User: The target is an EthD domain-containing protein from Chloroflexota, possibly just one domain of it. Its sequence is: MHKLVILVEPLDDEQAFDDIWPHFLHLSERMPGLQREATCRVEDVLYGRYQLAFIHELYFESAAAIQAAMISPDGQAAGELLQKMTAGRMTLLIADHKEDELENIRKYHQPANSDDRTRRA

The starting binder is a nanobody, numbered sequentially rather than by an antibody scheme: DVQLVESGGGLVQPGGSLRLSCAASGRTLSDYTMGWFRQAPGKEREFIGAIIWSSGETYYALSEKGRFTISRDNSKNTLYLQMNSLRPEDTAVYYCAAFEGRRVWFGPELYWGQGTLVTVSS

Computed backbone of the complex, before any changes:
């Protein structure tokens, strides 16, 4: 499973962003192949060089599905709106998303996350 | 700059097949996502499917699954759309488009072909 991740920095006008956000959701939810979405408001940044206010994740079956969604008419409209809403103060990335239940974990799991286990070995 | 020229449109009977070509020139396509779209008279442009040029990986709109096949020929710098089991509702102008890969939403360059007309007579 792959995901398109939108990381938004703190914005000068957060109310304007919030007012437009439902319209972005309407467009992005119509993109072909979208399977799941998740939204997180960042409450605290514990460490790092970047301040982030908002995280939105869009889940697809593959990287090709993400590219297809992004070039679709609704995807193009969503992307244009996102650029205007954030004034470019965001990061957009594609990730290979892998999830396992704790009971099903044997070893070698969570390759998409920071791998602190490699350092302990 | 990328220039795109579609060809292969024409008149076909219901149940027939047609292969559209989209010849690209000006740049290599290795960093591009290519797409097929269509627009019937009085309707909005409709997404058909896409291909990541470097990998050849494809994605299709659900309504077109199984009838249409997207492929490419790297040596000819050409994108194809194979259309089978054509119906009168497939009558439209068909377009190819090139989107710069990693910056698809925020890339400075989006290129469209001029379109080729496909007519499926009932």
């Amino acid at each position: 499973m792959h995901k398109l991740v939108i990381l938004v920095e703190p914005l000068d006008d957060e109310q304007a962003f919030d007012d437009i956000w439902p319209h972005f959701l309407h467009l992005s939810e119509r993109m072909p192949g979208l399977q799941r979405e998740a939204t997180c408001r960042v409450e605290d940044v514990l460490y790092g060089r970047y301040q982030l206010a908002f995280i939105h994740e869009l889940y697809f079956e593959s990287a090709a599905a993400i590219q297809a969604a992004m070039i679709s008419p609704d995807g193009q409209a969503a992307g244009e709106l996102l650029q205007k809403m954030t004034a470019g103060r965001m990061t957009l990335l594609i990730a290979d998303h892998k999830e396992d239940e704790l009971e099903n974990i044997r070893k070698y799991h969570q390759p998409a996350n920071s791998d602190d286990r490699t350092r302990r070995a | 700059d990328v220039q795109l020229v579609e060809s292969g449109g024409g008149l076909v009977q219901p149940g027939g097949s047609l292969r559209l070509s989209c010849a690209a020139s000006g740049r290599t396509l290795s960093d591009y996502t290519m797409g097929w779209f269509r627009q019937a008279p009085g309707k909005e442009r409709e997404f058909i499917g896409a291909i990541i040029w470097s990998s050849g990986e494809t994605y299709y709109a659900l309504s077109e699954k199984g009838r249409f096949t997207i492929s490419r020929d790297n040596s000819k710098n050409t994108l194809y759309l194979q259309m089978n089991s054509l119906r009168p509702e497939d009558t439209a102008v068909y377009y190819c488009a090139a989107f710069e890969g990693r910056r698809v939403w925020f890339g400075p360059e989006l290129y469209w072909g001029q379109g080729t007309l496909v007519t499926v007579s009932s």

What is the site like?

Reply: It centers on a largely helical stretch of the target from Ala64 to Gln83, bordered by loops and by the nonpolar strand residues Leu4, Met90 and Leu92. All structures and binding effects here are computed predictions, not measurements.

User: Binder Trp105, in CDR3, touches target Leu4, Met31, Met70, Gly75, Ala78, Gly79, Leu82 and Leu92, and hydrogen-bonds to the backbones of Met70 and Gly75. True or false: W105L would favor binding.

Reply: False; predicted binding is far worse than the start's, with no reliable placement. Leucine probably fills too little of this pocket, and its side chain cannot hydrogen-bond.

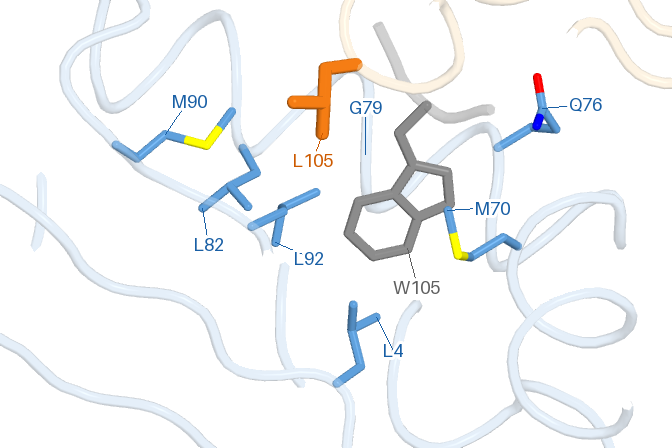
W105L is shown near target Leu4, Met70 and Leu82, with the old side chain gray, the new one orange and target residues blue. These views use one predicted model apiece and draw its polar contacts as dashes; only those that persist from model to model count as bonds in the text.

User: Binder Glu57 hydrogen-bonds to target Ser62 and touches Ala64, while binder Gly101 grazes target Gln67. Would E57V/G101N outcompete the running best?

Reply: No, it is predicted to lose, and its docking is uncertain. Losing the hydrogen bond may matter, but either change could be responsible.

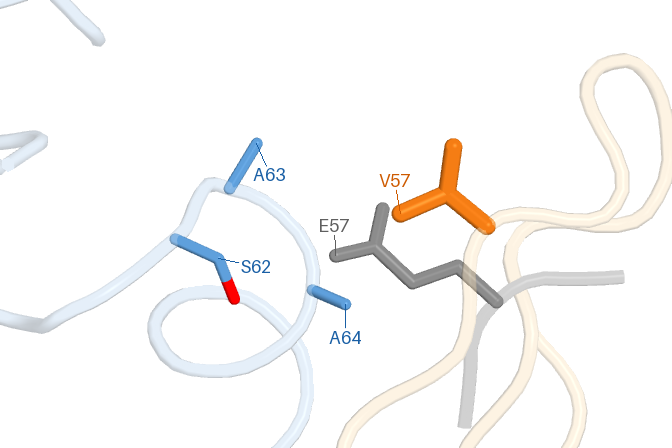
E57V is shown with target Ser62, Ala63 and Ala64.

User: Binder Ile52 rests against target Ala64 and Gln67, and binder Phe99 against target Ile71 and Gln76. What would you expect from I52E/F99W?

Reply: Weaker predicted binding. No dependable arrangement emerges, so contacts cannot explain the loss.

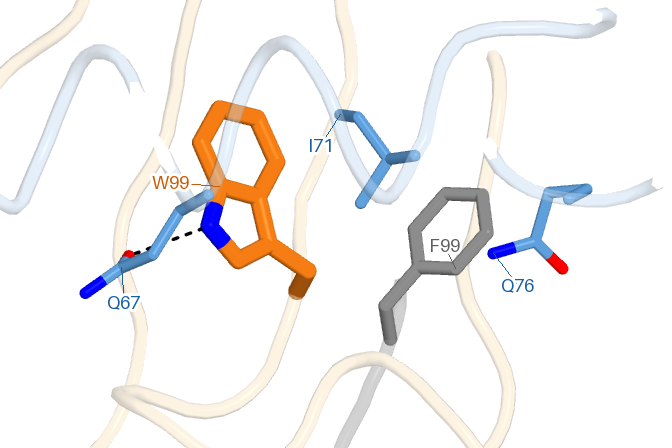
F99W is shown with target Gln67, Ile71 and Gln76.

User: Binder Ala50 touches target Ala68, and binder Glu57 meets target Ser62 and Ala64. Does A50M/E57W improve the fit?

Reply: No, modelled binding worsens, and the candidate has no clear placement. One or both larger side chains may be hard to accommodate.

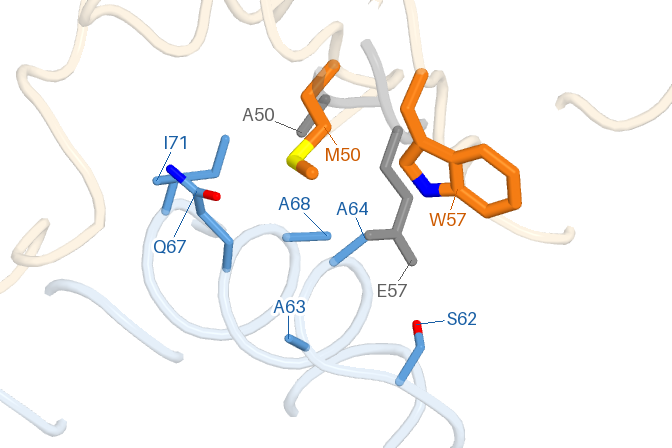
A50M/E57W is shown with target Ser62, Ala64, Ala68 and Ile71.

User: True or false: F99W alone, replacing the ring against target Ile71 and Gln76, would favor binding.

Reply: False; it is predicted to disfavor binding greatly, with no trustworthy geometry. Tryptophan may be too bulky here. Why the loss is smaller alongside I52E is unexplained.

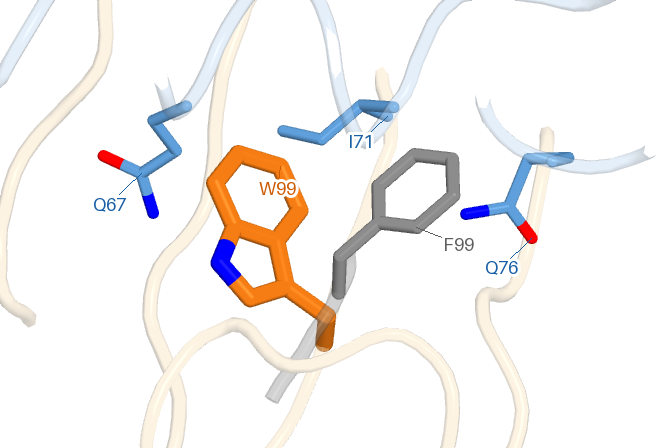
F99W appears beside target Gln67, Ile71 and Gln76.

User: Would A50M alone, replacing the alanine on target Ala68, outcompete the running best?

Reply: Yes, it is predicted to, and it becomes the running best. Binder Met50 reaches target Ala64, Gln67, Ala68 and Ile71, probably filling space that alanine leaves empty. Elsewhere, binder Glu44 gains a salt bridge to target Arg30 but nears the like-charged Asp74, and binder Ile52 loses its packing. This result points to E57W as the liability in the earlier pair.

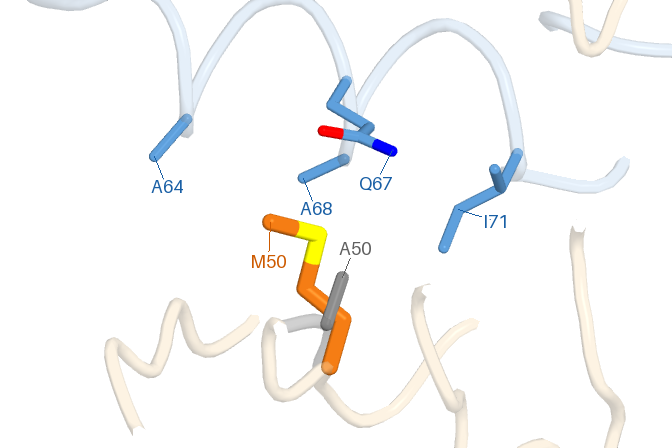
A50M is shown with target Ala64, Gln67, Ala68 and Ile71.

User: Binder Gly101 only brushes target Gln67. What should G101R do to binding, if anything?

Reply: It is expected to weaken it. Arginine does lie against target Gln67, but perhaps that cannot repay the loss of glycine's backbone freedom.

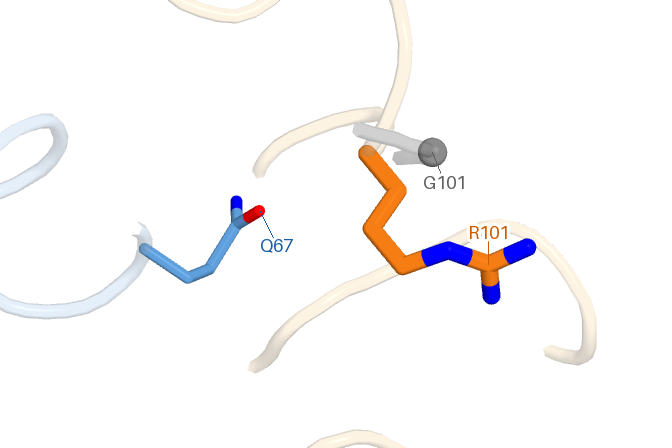
G101R is shown with target Gln67.

User: Binder Tyr59 covers target Ala65 and Ala68. Does Y59M improve complementarity?

Reply: No, computed binding worsens. Methionine keeps both contacts and adds target Ala64, so a flat ring may simply suit these small residues better than a flexible chain.

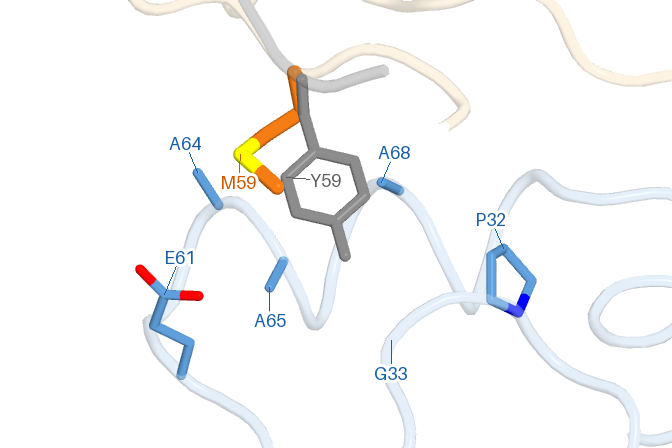
Y59M is shown with target Ala64, Ala65 and Ala68.

User: True or false: Y59R, replacing that same ring over target Ala65 and Ala68, would favor binding.

Reply: False; predicted binding falls sharply. Arginine retains those contacts and forms a salt bridge with target Glu61, which apparently cannot make up for the ring.

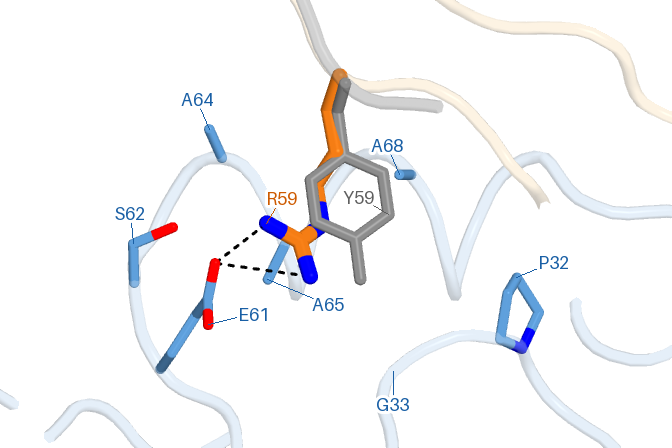
Y59R is shown with target Glu61, Ala65 and Ala68.

User: Binder Met50 spans target Ala64, Gln67, Ala68 and Ile71, and binder Phe106 meets target Gln83, Met90 and Leu92. Would M50A/F106Q outcompete the running best?

Reply: No, it is predicted to lose heavily. Alanine only skims target Ala68 and Ile71, and glutamine scarcely reaches target Gln83 and Leu92. Thinner nonpolar packing in both places is the likely cause.

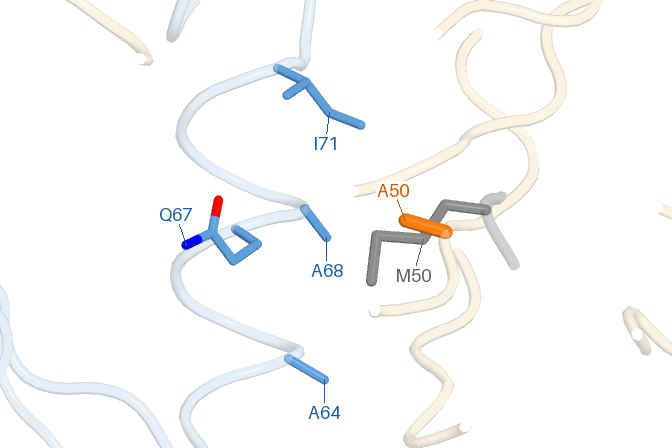
M50A is shown with target Ala64, Gln67, Ala68 and Ile71.

User: What would you expect from Y59L, at the tyrosine lying on target Ala65 and Ala68?

Reply: Much weaker predicted binding, although leucine touches target Ala64, Ala65 and Ala68. Methionine, arginine and leucine all keep contact yet lose, suggesting that tyrosine's shape matters.

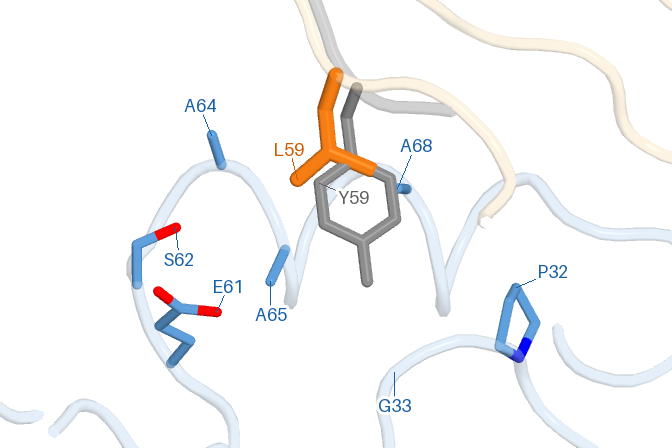
Y59L is shown with target Ala64, Ala65 and Ala68.

User: Binder Thr33 touches and hydrogen-bonds to target Gln67, and binder Val104 sits on target Met70 and Ile71. Does T33V/V104I improve the fit?

Reply: Yes, modelled binding improves, and both changes carry forward. Binder Ile104 keeps valine's contacts, reaches target Gln67 and makes a backbone hydrogen bond to target Gln76, while binder Val33 makes only glancing contact. Added packing may outweigh threonine's lost hydrogen bond, but neither change is tested alone.

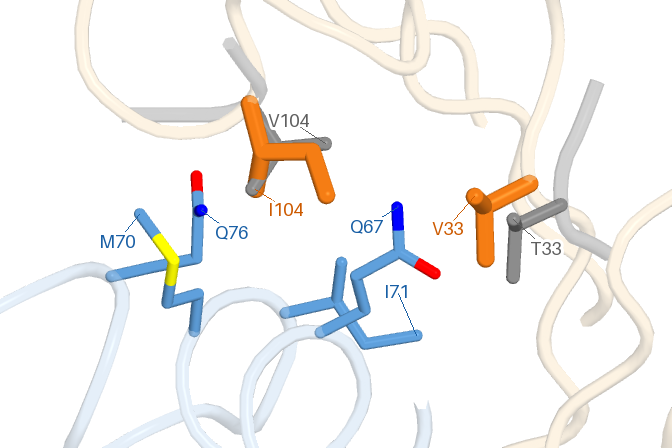
T33V/V104I is shown with target Gln67, Met70, Ile71 and Gln76.

User: Binder Met50 lies along the target from Ala64 to Ile71, and binder Phe106 on target Gln83, Met90 and Leu92. True or false: M50V/F106I would favor binding.

Reply: False; it is predicted to disfavor it. Valine keeps only target Ala68 and Ile71, and isoleucine only target Gln83, adding a backbone hydrogen bond there. The smaller side chains probably cover too little surface.

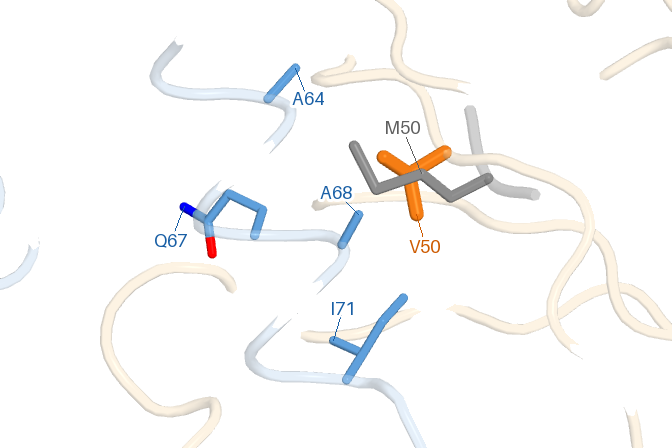
M50V is shown with target Ala64, Gln67, Ala68 and Ile71.

User: Binder Phe99 touches target Ile71 and Gln76, while binder Trp105 fills the pocket around target Met70 and Gly75. Would F99R/W105F outcompete the running best?

Reply: No, it is predicted to fall far behind, with no reliable docking. Phenylalanine lacks tryptophan's hydrogen-bond donor, and arginine brings charge to a nonpolar contact; either could contribute.

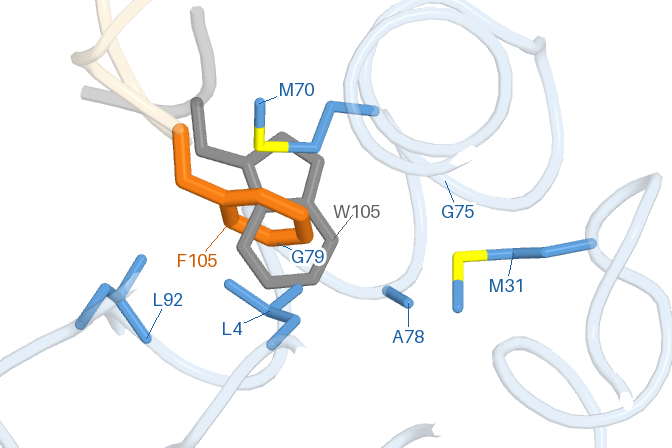
W105F is shown with target Leu4, Met70, Gly75 and Leu92.

User: What should M50A alone do, given methionine's contacts with target Ala64, Gln67, Ala68 and Ile71?

Reply: It is expected to weaken binding. Alanine retains only target Ala68, supporting the idea that this position needs reach.

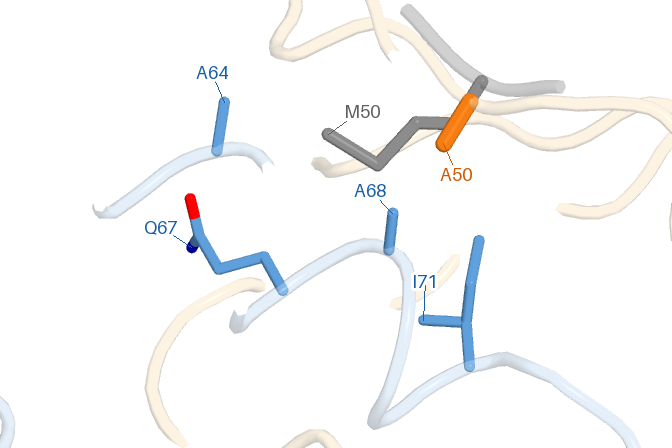
M50A appears beside target Ala64, Gln67, Ala68 and Ile71.

User: Binder Phe99 meets target Ile71 and Gln76, and binder Phe106 meets target Gln83, Met90 and Leu92. Does F99D/F106E improve complementarity?

Reply: No, computed binding worsens greatly, and the placement is uncertain. Burying carboxylates against largely nonpolar surfaces is probably costly, because they must shed water.

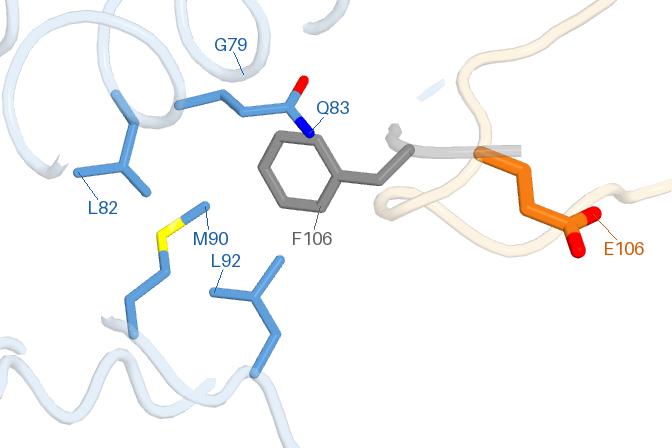
F106E is shown with target Gln83, Met90 and Leu92.

User: Binder Ile52 now just grazes target Ala64 and Gln67, while binder Phe99 still contacts target Ile71 and Gln76. True or false: I52V/F99D would favor binding.

Reply: False; predicted binding is weaker. Valine stays as peripheral as isoleucine, and aspartate keeps target Ile71 but loses Gln76. The missing ring is a plausible cause, though the pair does not isolate it.

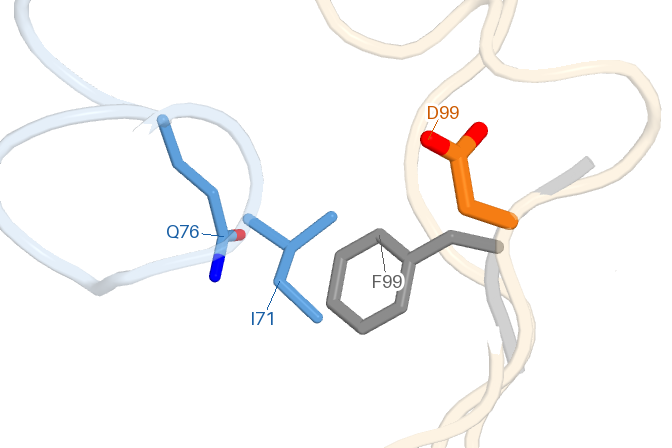
F99D is shown with target Ile71 and Gln76.

User: Binder Leu110 hardly reaches target Gln76. Would L110P outcompete the running best?

Reply: Yes, it is predicted to, and the change is kept. Proline's own contact is just as faint, so direct packing does not explain the gain. Binder Gly101 acquires a backbone hydrogen bond to target Gln67, hinting that proline may set CDR3 in a helpful shape.

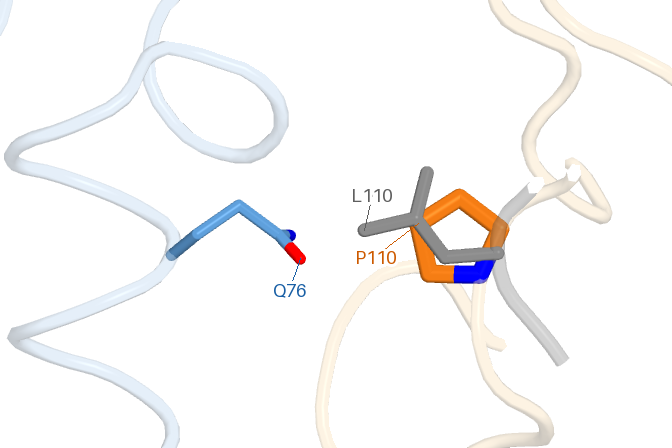
L110P is shown with target Gln76.

User: Which candidate is best overall?

Reply: The one carrying T33V/A50M/V104I/L110P, which has a confidently modelled interface and is predicted to bind far better than the start: DVQLVESGGGLVQPGGSLRLSCAASGRTLSDYVMGWFRQAPGKEREFIGMIIWSSGETYYALSEKGRFTISRDNSKNTLYLQMNSLRPEDTAVYYCAAFEGRRIWFGPEPYWGQGTLVTVSS

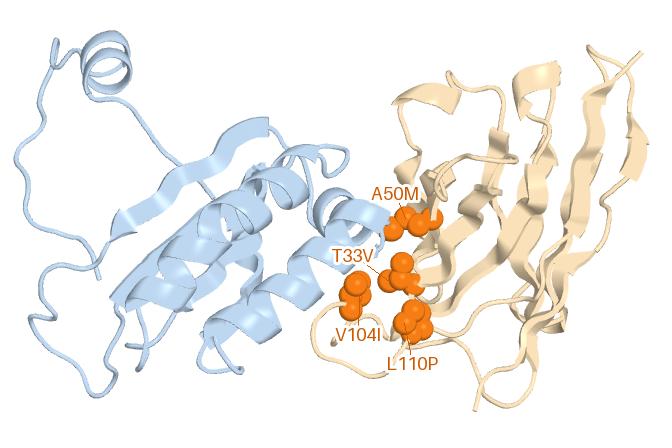
The whole complex shows the target in pale blue, the binder in pale orange and the side chains that differ from the start as orange spheres.

User: What does this target want from a binder?

Reply: The predictions favor broad nonpolar coverage of its helical surface. Binder Trp105 fills the pocket and hydrogen-bonds to the target backbone, with binder Phe106 alongside on target Leu82, Gln83 and Met90. Target Ile71 is surrounded by binder Phe37, Phe47, Phe99, Ile104 and the long side chain of Met50, while binder Tyr59 lays its ring over target Ala65 and Ala68. Proline at binder position 110 is also favored, as is the pairing of Val33 with Ile104.

On the binder, the predictions argue against shrinking Met50 or Trp105, enlarging Phe99 or Gly101, and trading Tyr59 for a nonaromatic side chain, even one that gains a salt bridge. Replacing Glu57 or Phe106, or putting a charge at position 99, also looks unfavorable, though that evidence comes from paired changes.